A tryptophan on one of the target's strands is the most distinctive residue of this site, which also offers phenylalanines and several arginines and lysines. The target is a bacterial DUF3127 domain-containing protein, or possibly one domain of it, and the binder is a helical minibinder of 91 residues.

Target sequence: MTIQISGKLHAIFEAQQITERFRKREFVLELSDNPDYPQYVMFQLANDRCDHIDGFGIGDIVHLEFNLRGREWNSPQGDTKYFNSLDVWKIEKTGSGNNALSGTDEPPPHNDEFLKDVPF

Starting binder: SDYEEFYIMLDIFLEILGLSPEESAAIIRALDIIYDVYSEETMFEEFDKLKEKGDKEKVEKIANKLIEEADKLSPEELAELFKELVEEYLQ

Computed backbone of the complex, before any changes:
């Protein structure tokens, strides 16, 4: 499920190469639909997409396309936990002079089939 | 890559379990090595054991032992150690 949102870059963290197959980068978007109560929401970029935020700065207004994923885990202790991830597949600067917005892009393929054998 | 969502979900699972970033990375690297040394099926099986039997304390002990031994062991030896620790601590 692909969701779109725009906001202001509040924090950008360094990419972490965890293994040869897994690299992640987190960043925080400020959402100010209500300017008295800004929201600070963490998103993540995976693998090659970690580089898509290169050249962006704190304070830039950006447009995201991301997948909202959620899982339930029933712990061995009997607790049930819910967790979400905000997996960004497209990030663009918005505003004057941003030529990256002039092209057409396709949304990424939905990856649910990839996870059919993953034990999670 | 083909396993991107597996790594994302594994990373989040370890965070919710309460591991530090260093501890989480150690577990993720060990499972990545399990894939290389054994198989995809073995990697999924070991993750299942963590989900079914693991708690913060037990998985932290596994992670910290892996961190201690990482510079001393080959990938094959680390994979064997990881499987032994899972069997020992997640009984």
């Amino acid at each position: 499920m692909t969701i779109q949102i725009s906001g202001k870059l509040h924090a950008i963290f360094e990419a972490q190469q965890i293994t040869e197959r897994f690299r992640k980068r987190e960043f925080v978007l400020e959402l100010s639909d209500n300017p008295d109560y800004p929201q600070y929401v963490m998103f993540q970029l995976a693998n090659d997409r970690c580089d898509h935020i290169d050249g962006f700065g704190i304070g830039d207004i950006v447009h995201l396309e991301f997948n909202l994923r959620g899982r339930e885990w029933n712990s061995p202790q009997g607790d049930t936990k819910y967790f979400n991830s905000l997996d960004v597949w497209k990030i663009e600067k918005t505003g004057s002079g941003n030529n990256a917005l002039s092209g057409t892009d396709e949304p990424p393929p939905h990856n649910d089939e990839f996870l059919k054998d993953v034990p999670f | 890559s083909d396993y991107e969502e597996f790594y994302i979900m594994l990373d989040i699972f370890l965070e919710i379990l309460g591991l530090s970033p260093e501890e989480s990375a150690a577990i993720i690297r060990a499972l990545d090595i399990i894939y290389d040394v054994y198989s995809e099926e073995t990697m999924f099986e070991e993750f299942d054991k963590l989900k079914e039997k693991g708690d913060k304390e037990k998985v932290e002990k596994i992670a910290n032992k892996l961190i201690e031994e990482a510079d001393k062991l080959s990938p094959e030896e680390l994979a064997e150690l990881f499987k032994e620790l899972v069997e020992e601590y997640l009984q």

Every structure here is a prediction, and the effect of each mutation is inferred from the computed interface rather than measured. Each mutant is compared with the parent, the best design up to that point. All mutations are in the binder.

## Mutant 1: position 32

With glutamate in place of Asp32, the binder is predicted to grip the target about the same. In helix 2, the aspartate rests against the target's Thr19 and forms a salt bridge with Arg21. The longer glutamate touches both but trades the bridge for a hydrogen bond to Thr19, apparently an even exchange. The parent stays.

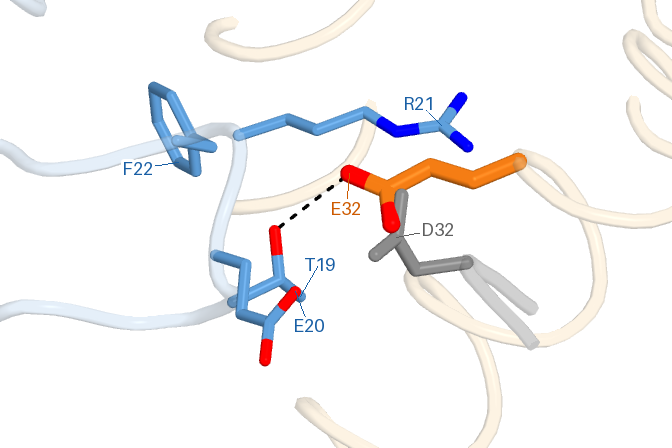
Glutamate (orange) in place of Asp32 (gray), with the target's Thr19, Glu20, Arg21 and Phe22 in blue. Dashes in these pictures mark polar contacts in a single prediction; some don't hold up in repeat predictions, and the text doesn't count them.

## Mutant 2: position 32

With tyrosine in place of Asp32, predicted binding deteriorates sharply. The mutant cannot be placed reliably on the target, so its contacts are unknown. A bulky, neutral ring plausibly suits the target's Thr19 and Arg21 less well than a small acid. Asp32 is kept.

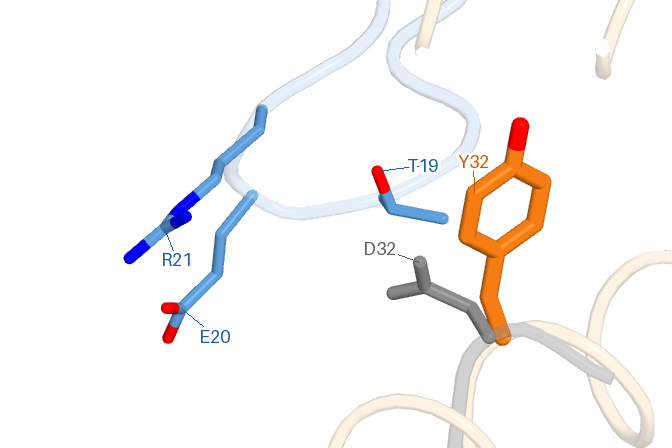
Tyrosine in place of Asp32, by the target's Thr19, Glu20 and Arg21.

## Mutant 3: position 17

I read phenylalanine in place of Leu17 as a gain for predicted binding. Both side chains reach from helix 1 to the target's Trp73, but an aromatic ring probably matches the tryptophan's broad face better. Elsewhere, the binder's Phe6 gains contact with the target's Phe120, and the binder's Phe13 with Phe83. This mutant becomes the parent.

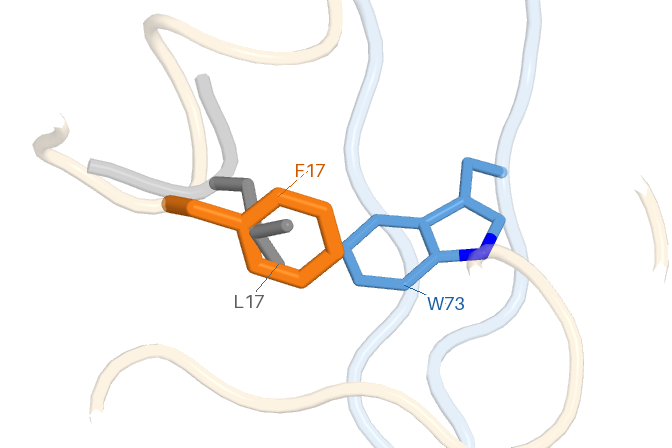
Phenylalanine in place of Leu17, beside the target's Trp73.

## Mutant 4: position 32

Compared with the new parent, the binder with glutamate in place of Asp32 shows a large loss of predicted affinity. The aspartate again pairs with the target's Arg21, while the mutant finds no dependable placement. The same mutation was harmless before Phe17 arrived, so tolerance here seems to depend on the background. Asp32 stays.

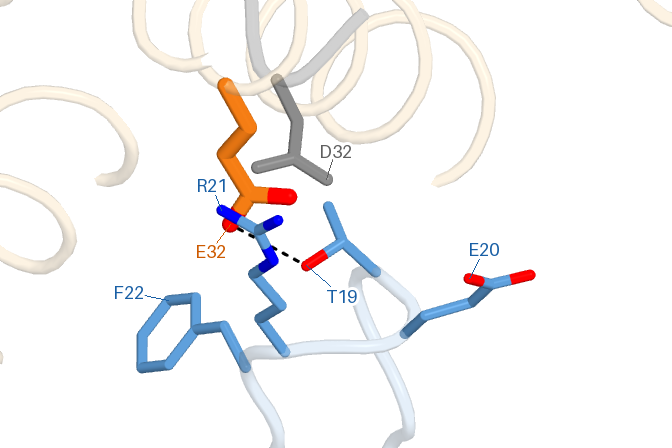
Glutamate in place of Asp32, near the target's Thr19, Arg21 and Phe22.

## Mutant 5: position 11

With phenylalanine in place of Asp11, the modelled grip is far worse. This helix 1 aspartate forms a salt bridge with the target's Lys24. The ring still touches the lysine but cannot balance its charge, which is the likely cost. The mutation is dropped.

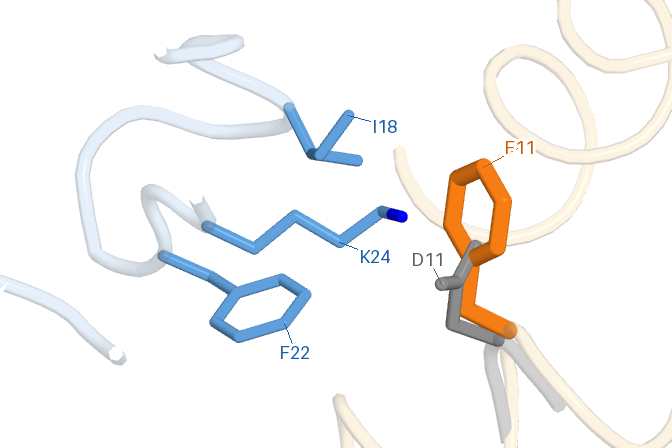
Phenylalanine in place of Asp11, with the target's Ile18, Phe22 and Lys24.

## Mutant 6: position 17

With tyrosine in place of Phe17, computed binding falls steeply. The parent's ring lies against the target's Trp73, whereas the mutant's position on the target is uncertain. Only a hydroxyl has been added, which suggests that the spot lacks room or a partner for a polar tip. Phe17 stays.

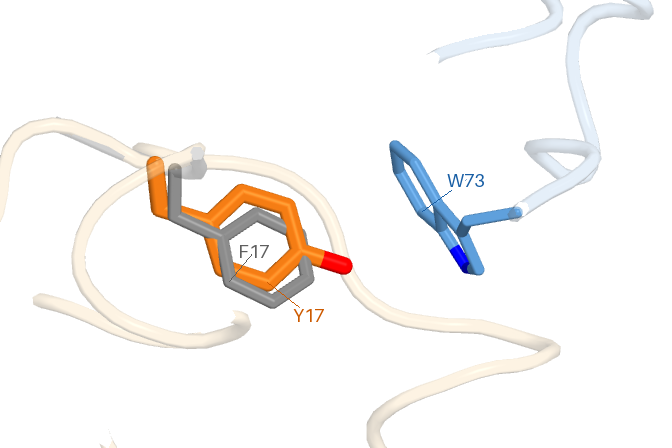
Tyrosine in place of Phe17, next to the target's Trp73.

## Mutant 7: position 44

As I see it, aspartate in place of Phe44 is a large loss for predicted binding. From helix 3, the phenylalanine covers Val118 and Pro119 in the target's C-terminal tail. The aspartate makes no lasting contact, the binder shifts, and its Phe6, Met9 and Phe47 lose the tail too. A charge probably disrupts this hydrophobic cluster, and Phe44 is retained.

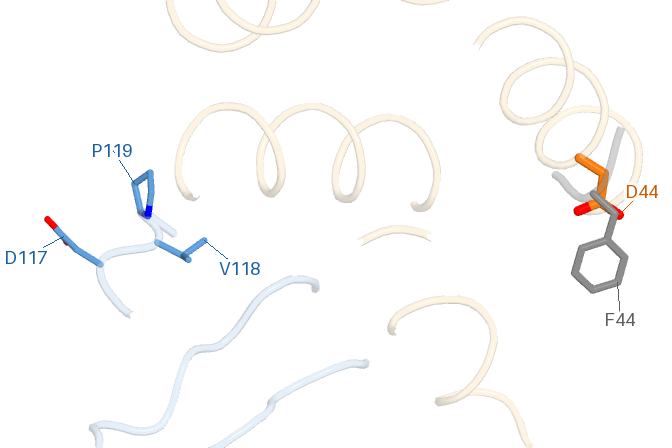
Aspartate in place of Phe44, by the target's Asp117, Val118 and Pro119.

## Mutant 8: position 53

Relative to the parent, the binder with histidine in place of Lys53 shows a gain in predicted affinity. Both side chains only graze the target's Pro76 from helix 3, so the contacts do not explain the gain. His53 is carried forward alongside Phe17.

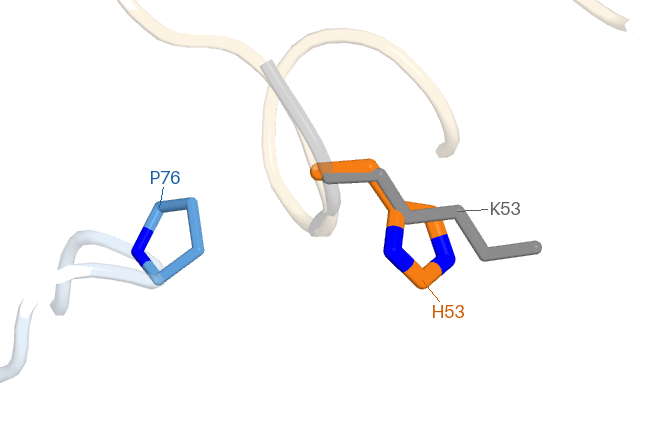
Histidine in place of Lys53, near the target's Pro76.

## Mutant 9: position 12

With threonine in place of Ile12, the binder is expected to grip the target better. The isoleucine, in helix 1, touches the target's Phe83 and Ser85, and threonine keeps only Phe83. A smaller, more polar side chain may sit more easily against this partly polar strand, though the mutant loses contacts here and elsewhere and gains none. Thr12 joins Phe17 and His53 in the parent.

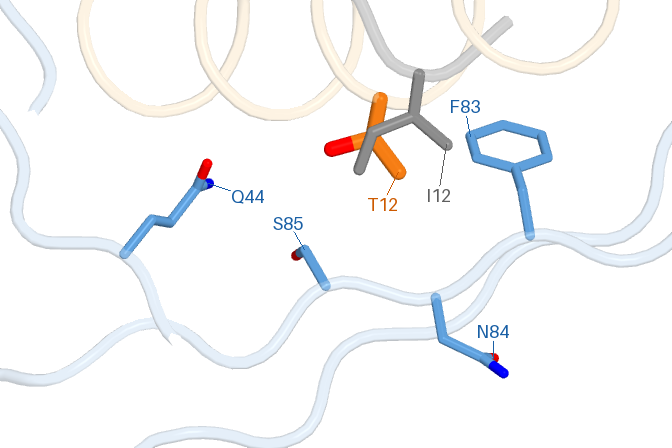
Threonine in place of Ile12, with the target's Gln44, Phe83, Asn84 and Ser85.

## Mutant 10: position 13

With methionine in place of Phe13, predicted binding deteriorates badly. The phenylalanine extends from helix 1 into an aromatic cluster of the target's Trp73, Phe83 and Phe120. Methionine holds none of them consistently, so a rigid ring seems to matter beyond being hydrophobic. Phe13 stays.

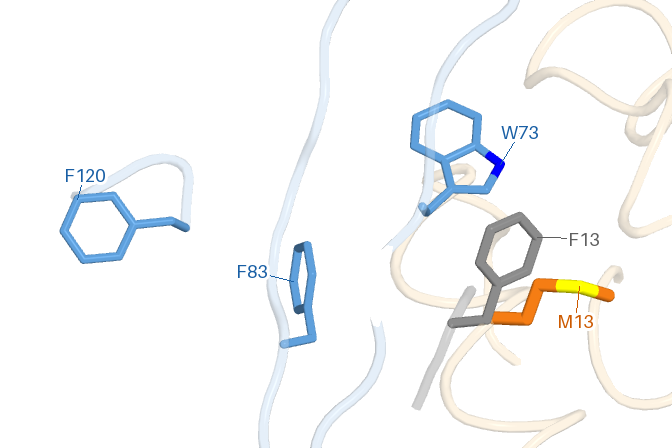
Methionine in place of Phe13, among the target's Trp73, Phe83 and Phe120.

## Mutant 11: position 11

I take phenylalanine in place of Asp11, now on the current parent, to be a large loss for modelled binding. The aspartate touches the target's Phe22 and pairs with Lys24. The ring touches Ile18 and Lys24, but the salt bridge is gone. Similar results in both backgrounds argue for the acid, which is kept.

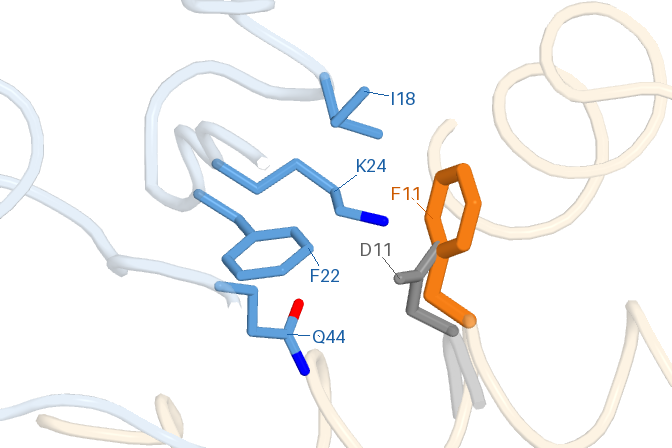
Phenylalanine in place of Asp11, beside the target's Ile18, Phe22, Lys24 and Gln44.

## Mutant 12: position 15

Against the parent, the binder with arginine in place of Glu15 shows a loss of computed affinity. The glutamate, in helix 1, lies close to the target's like-charged Glu26. Arginine turns that repulsion into a salt bridge but comes near the target's positive Lys24, while the binder's Asp11 slips off Phe22 and its Ile16 off Trp73. These costs may outweigh the new bridge. Glu15 remains.

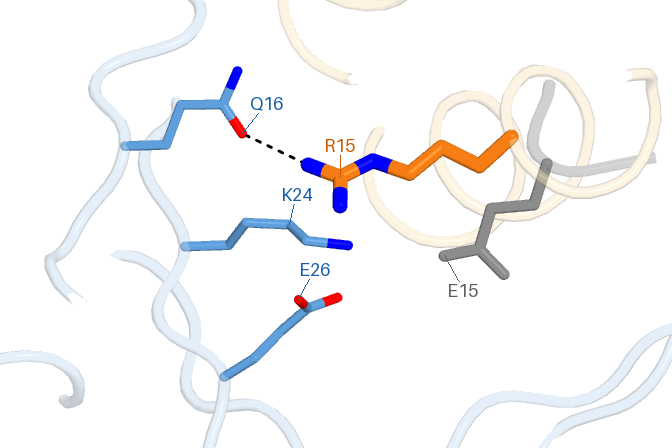
Arginine in place of Glu15, with the target's Gln16, Lys24 and Glu26.

## Mutant 13: position 51

With methionine in place of Lys51, the predicted grip is much worse. The lysine, in helix 3, touches the target's Phe120, and its backbone forms a hydrogen bond with Trp73. Methionine keeps both interactions and also leans against Trp73, so the contacts do not account for the drop. Lys51 stays.

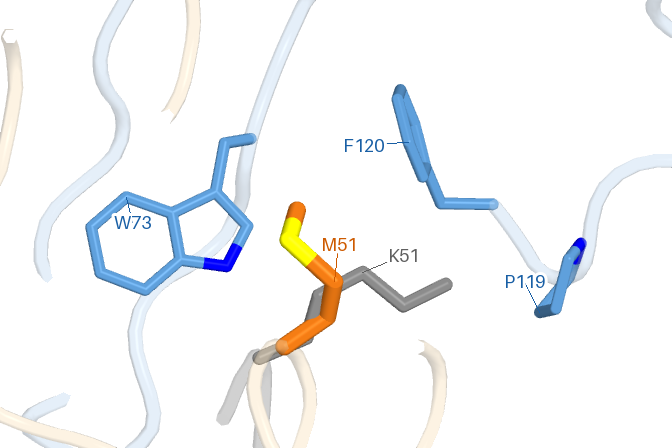
Methionine in place of Lys51, by the target's Trp73, Pro119 and Phe120.

## Mutant 14: position 29

With tyrosine in place of Arg29, expected binding declines sharply. The arginine reaches from helix 2 to form a hydrogen bond with the backbone of the target's Ile18. No trustworthy placement emerges for the mutant, perhaps because a stiff ring cannot imitate that long, flexible donor. Arg29 is kept.

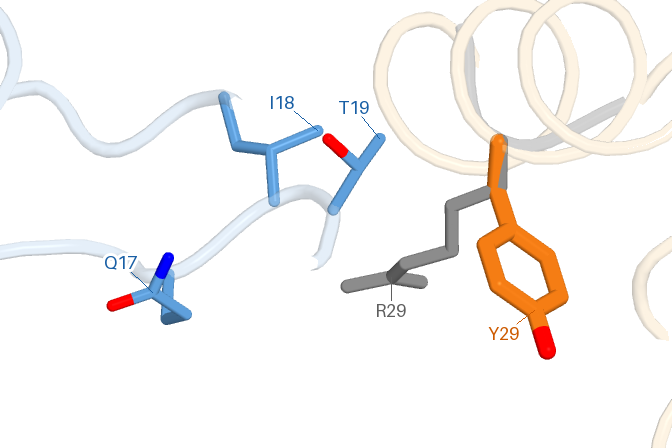
Tyrosine in place of Arg29, laid onto the parent's pose beside the target's Gln17, Ile18 and Thr19.

## Mutant 15: position 9

To my eye, aspartate in place of Met9 is a loss for predicted binding. The methionine, in helix 1, nestles against the target's Arg71, Phe83 and Phe120. Aspartate forms salt bridges with Arg69 and Arg71 but leaves the aromatic rings, so hydrophobic contact appears to be worth more here than charge pairing. Met9 stays.

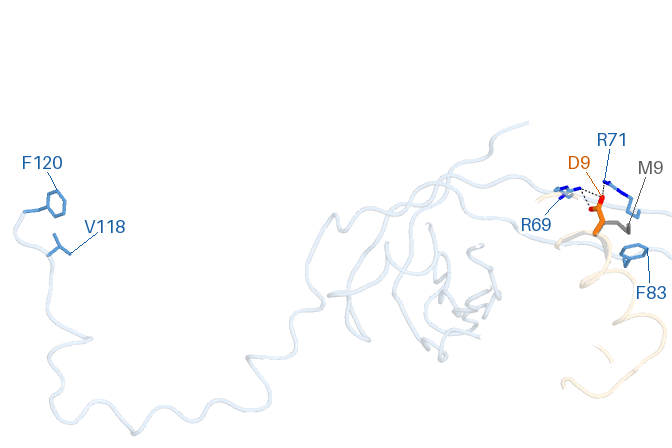
Aspartate in place of Met9, with the target's Arg69, Arg71, Phe83 and Phe120.

## Mutant 16: position 5

Compared with the parent, the binder with tryptophan in place of Glu5 shows a large loss of predicted affinity. Neither side chain holds the target consistently from this early position in helix 1, yet the mutant docks differently. Local contacts do not say why. The parent is unchanged.

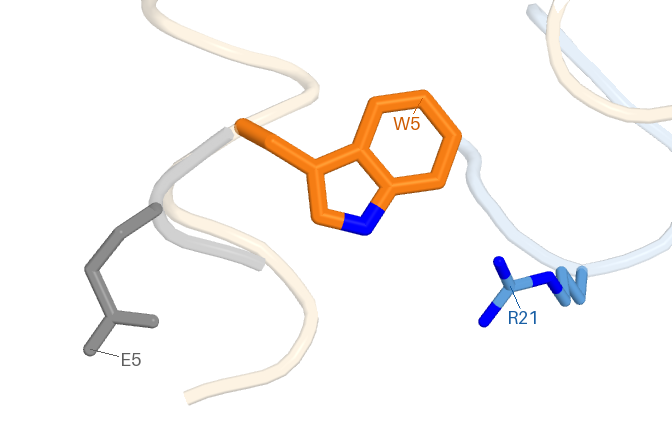
Tryptophan in place of Glu5, with the parent laid onto the new pose near the target's Arg21.

## Mutant 17: position 51

With leucine in place of Lys51, the binder is predicted to grip the target worse. Leucine preserves the backbone hydrogen bond to the target's Trp73 and the contact with Phe120, and adds Pro119. The loss is smaller than with methionine, but both remove a positive charge, which may matter near the target's acidic tail. Lys51 is retained.

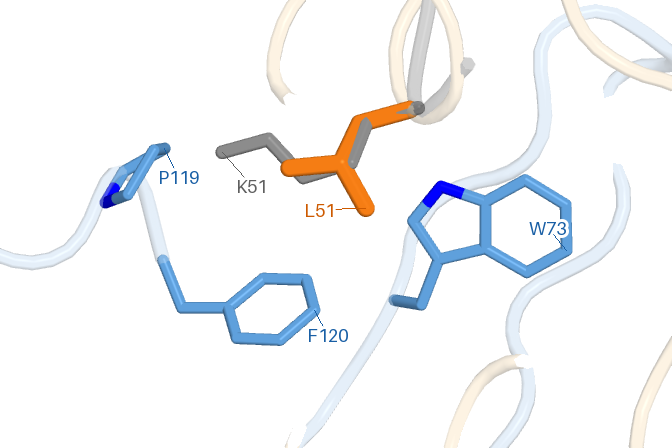
Leucine in place of Lys51, near the target's Trp73, Pro119 and Phe120.

## Mutant 18: position 52

With serine in place of Glu52, computed binding remains comparable. Either residue merely brushes the target's Pro76 from the edge of helix 3, so there is probably little to gain or lose. The parent stays.

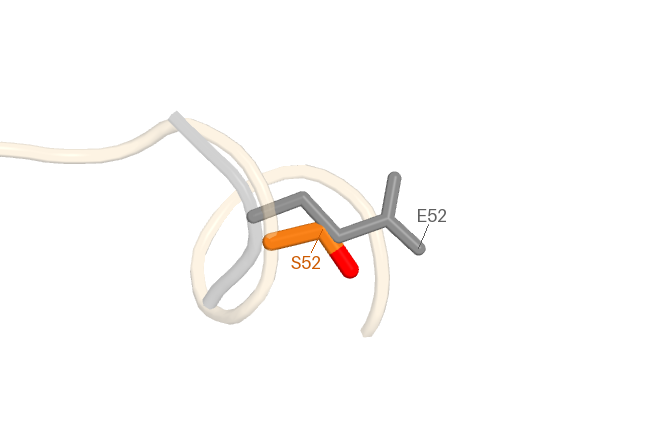
Serine in place of Glu52, with no target residue close enough to be drawn.

## Mutant 19: position 17

I read leucine in place of Phe17, a return to the starting residue, as a large loss for predicted binding. Leucine still touches the target's Trp73, but the binder's Ile16 loses that tryptophan and its Ile8 loses Ala46. This supports the idea that the ring helps seat helix 1. Phe17 stays.

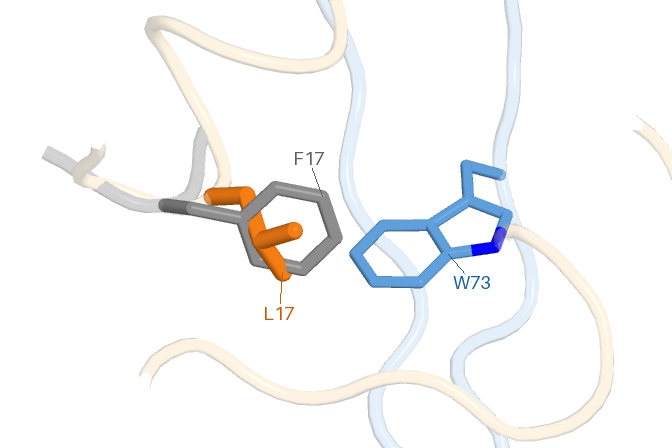
Leucine in place of Phe17, against the target's Trp73.

## The resulting design

The best design is mutant 9, carrying Thr12, Phe17 and His53. Its interface is modelled with confidence, and its predicted binding is far better than that of the starting binder.

Final binder: SDYEEFYIMLDTFLEIFGLSPEESAAIIRALDIIYDVYSEETMFEEFDKLKEHGDKEKVEKIANKLIEEADKLSPEELAELFKELVEEYLQ

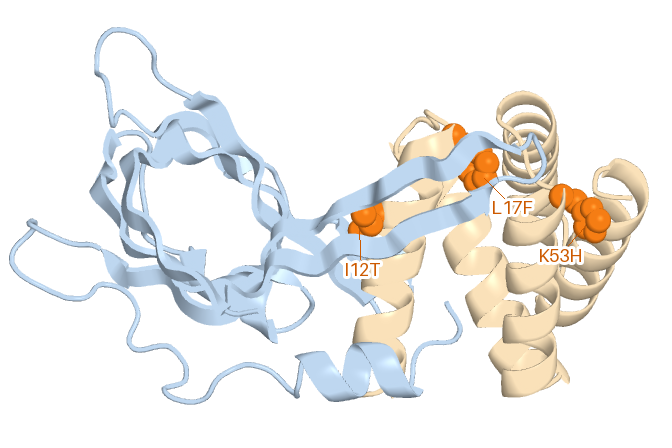
The final complex, with the target in pale blue, the binder in pale orange and the side chains that differ from the start as orange spheres.

## What this target wants

The predictions favor hydrophobic contact with the target's Trp73, Phe83 and C-terminal tail. On the binder, that means phenylalanine at 13 and 17, methionine at 9 and phenylalanine at 44. Position 17 prefers its plain ring to both leucine and tyrosine, while position 12 does better with threonine than isoleucine.

Around this core, the predictions favor particular polar partners: the binder's Asp11 for the target's Lys24, Asp32 for Arg21, and Arg29 for the backbone of Ile18. Lysine at 51 and histidine at 53 are also preferred, though their contacts do not show why, and position 52 tolerates serine.

The changes to avoid are aromatic rings at binder positions 5, 11, 29 and 32, acids at 9 and 44, and methionine or leucine at 51. Even glutamate at 32 is risky. A new salt bridge is not enough reason to accept a mutation, since aspartate at 9 and arginine at 15 both make such pairings and both lower predicted affinity.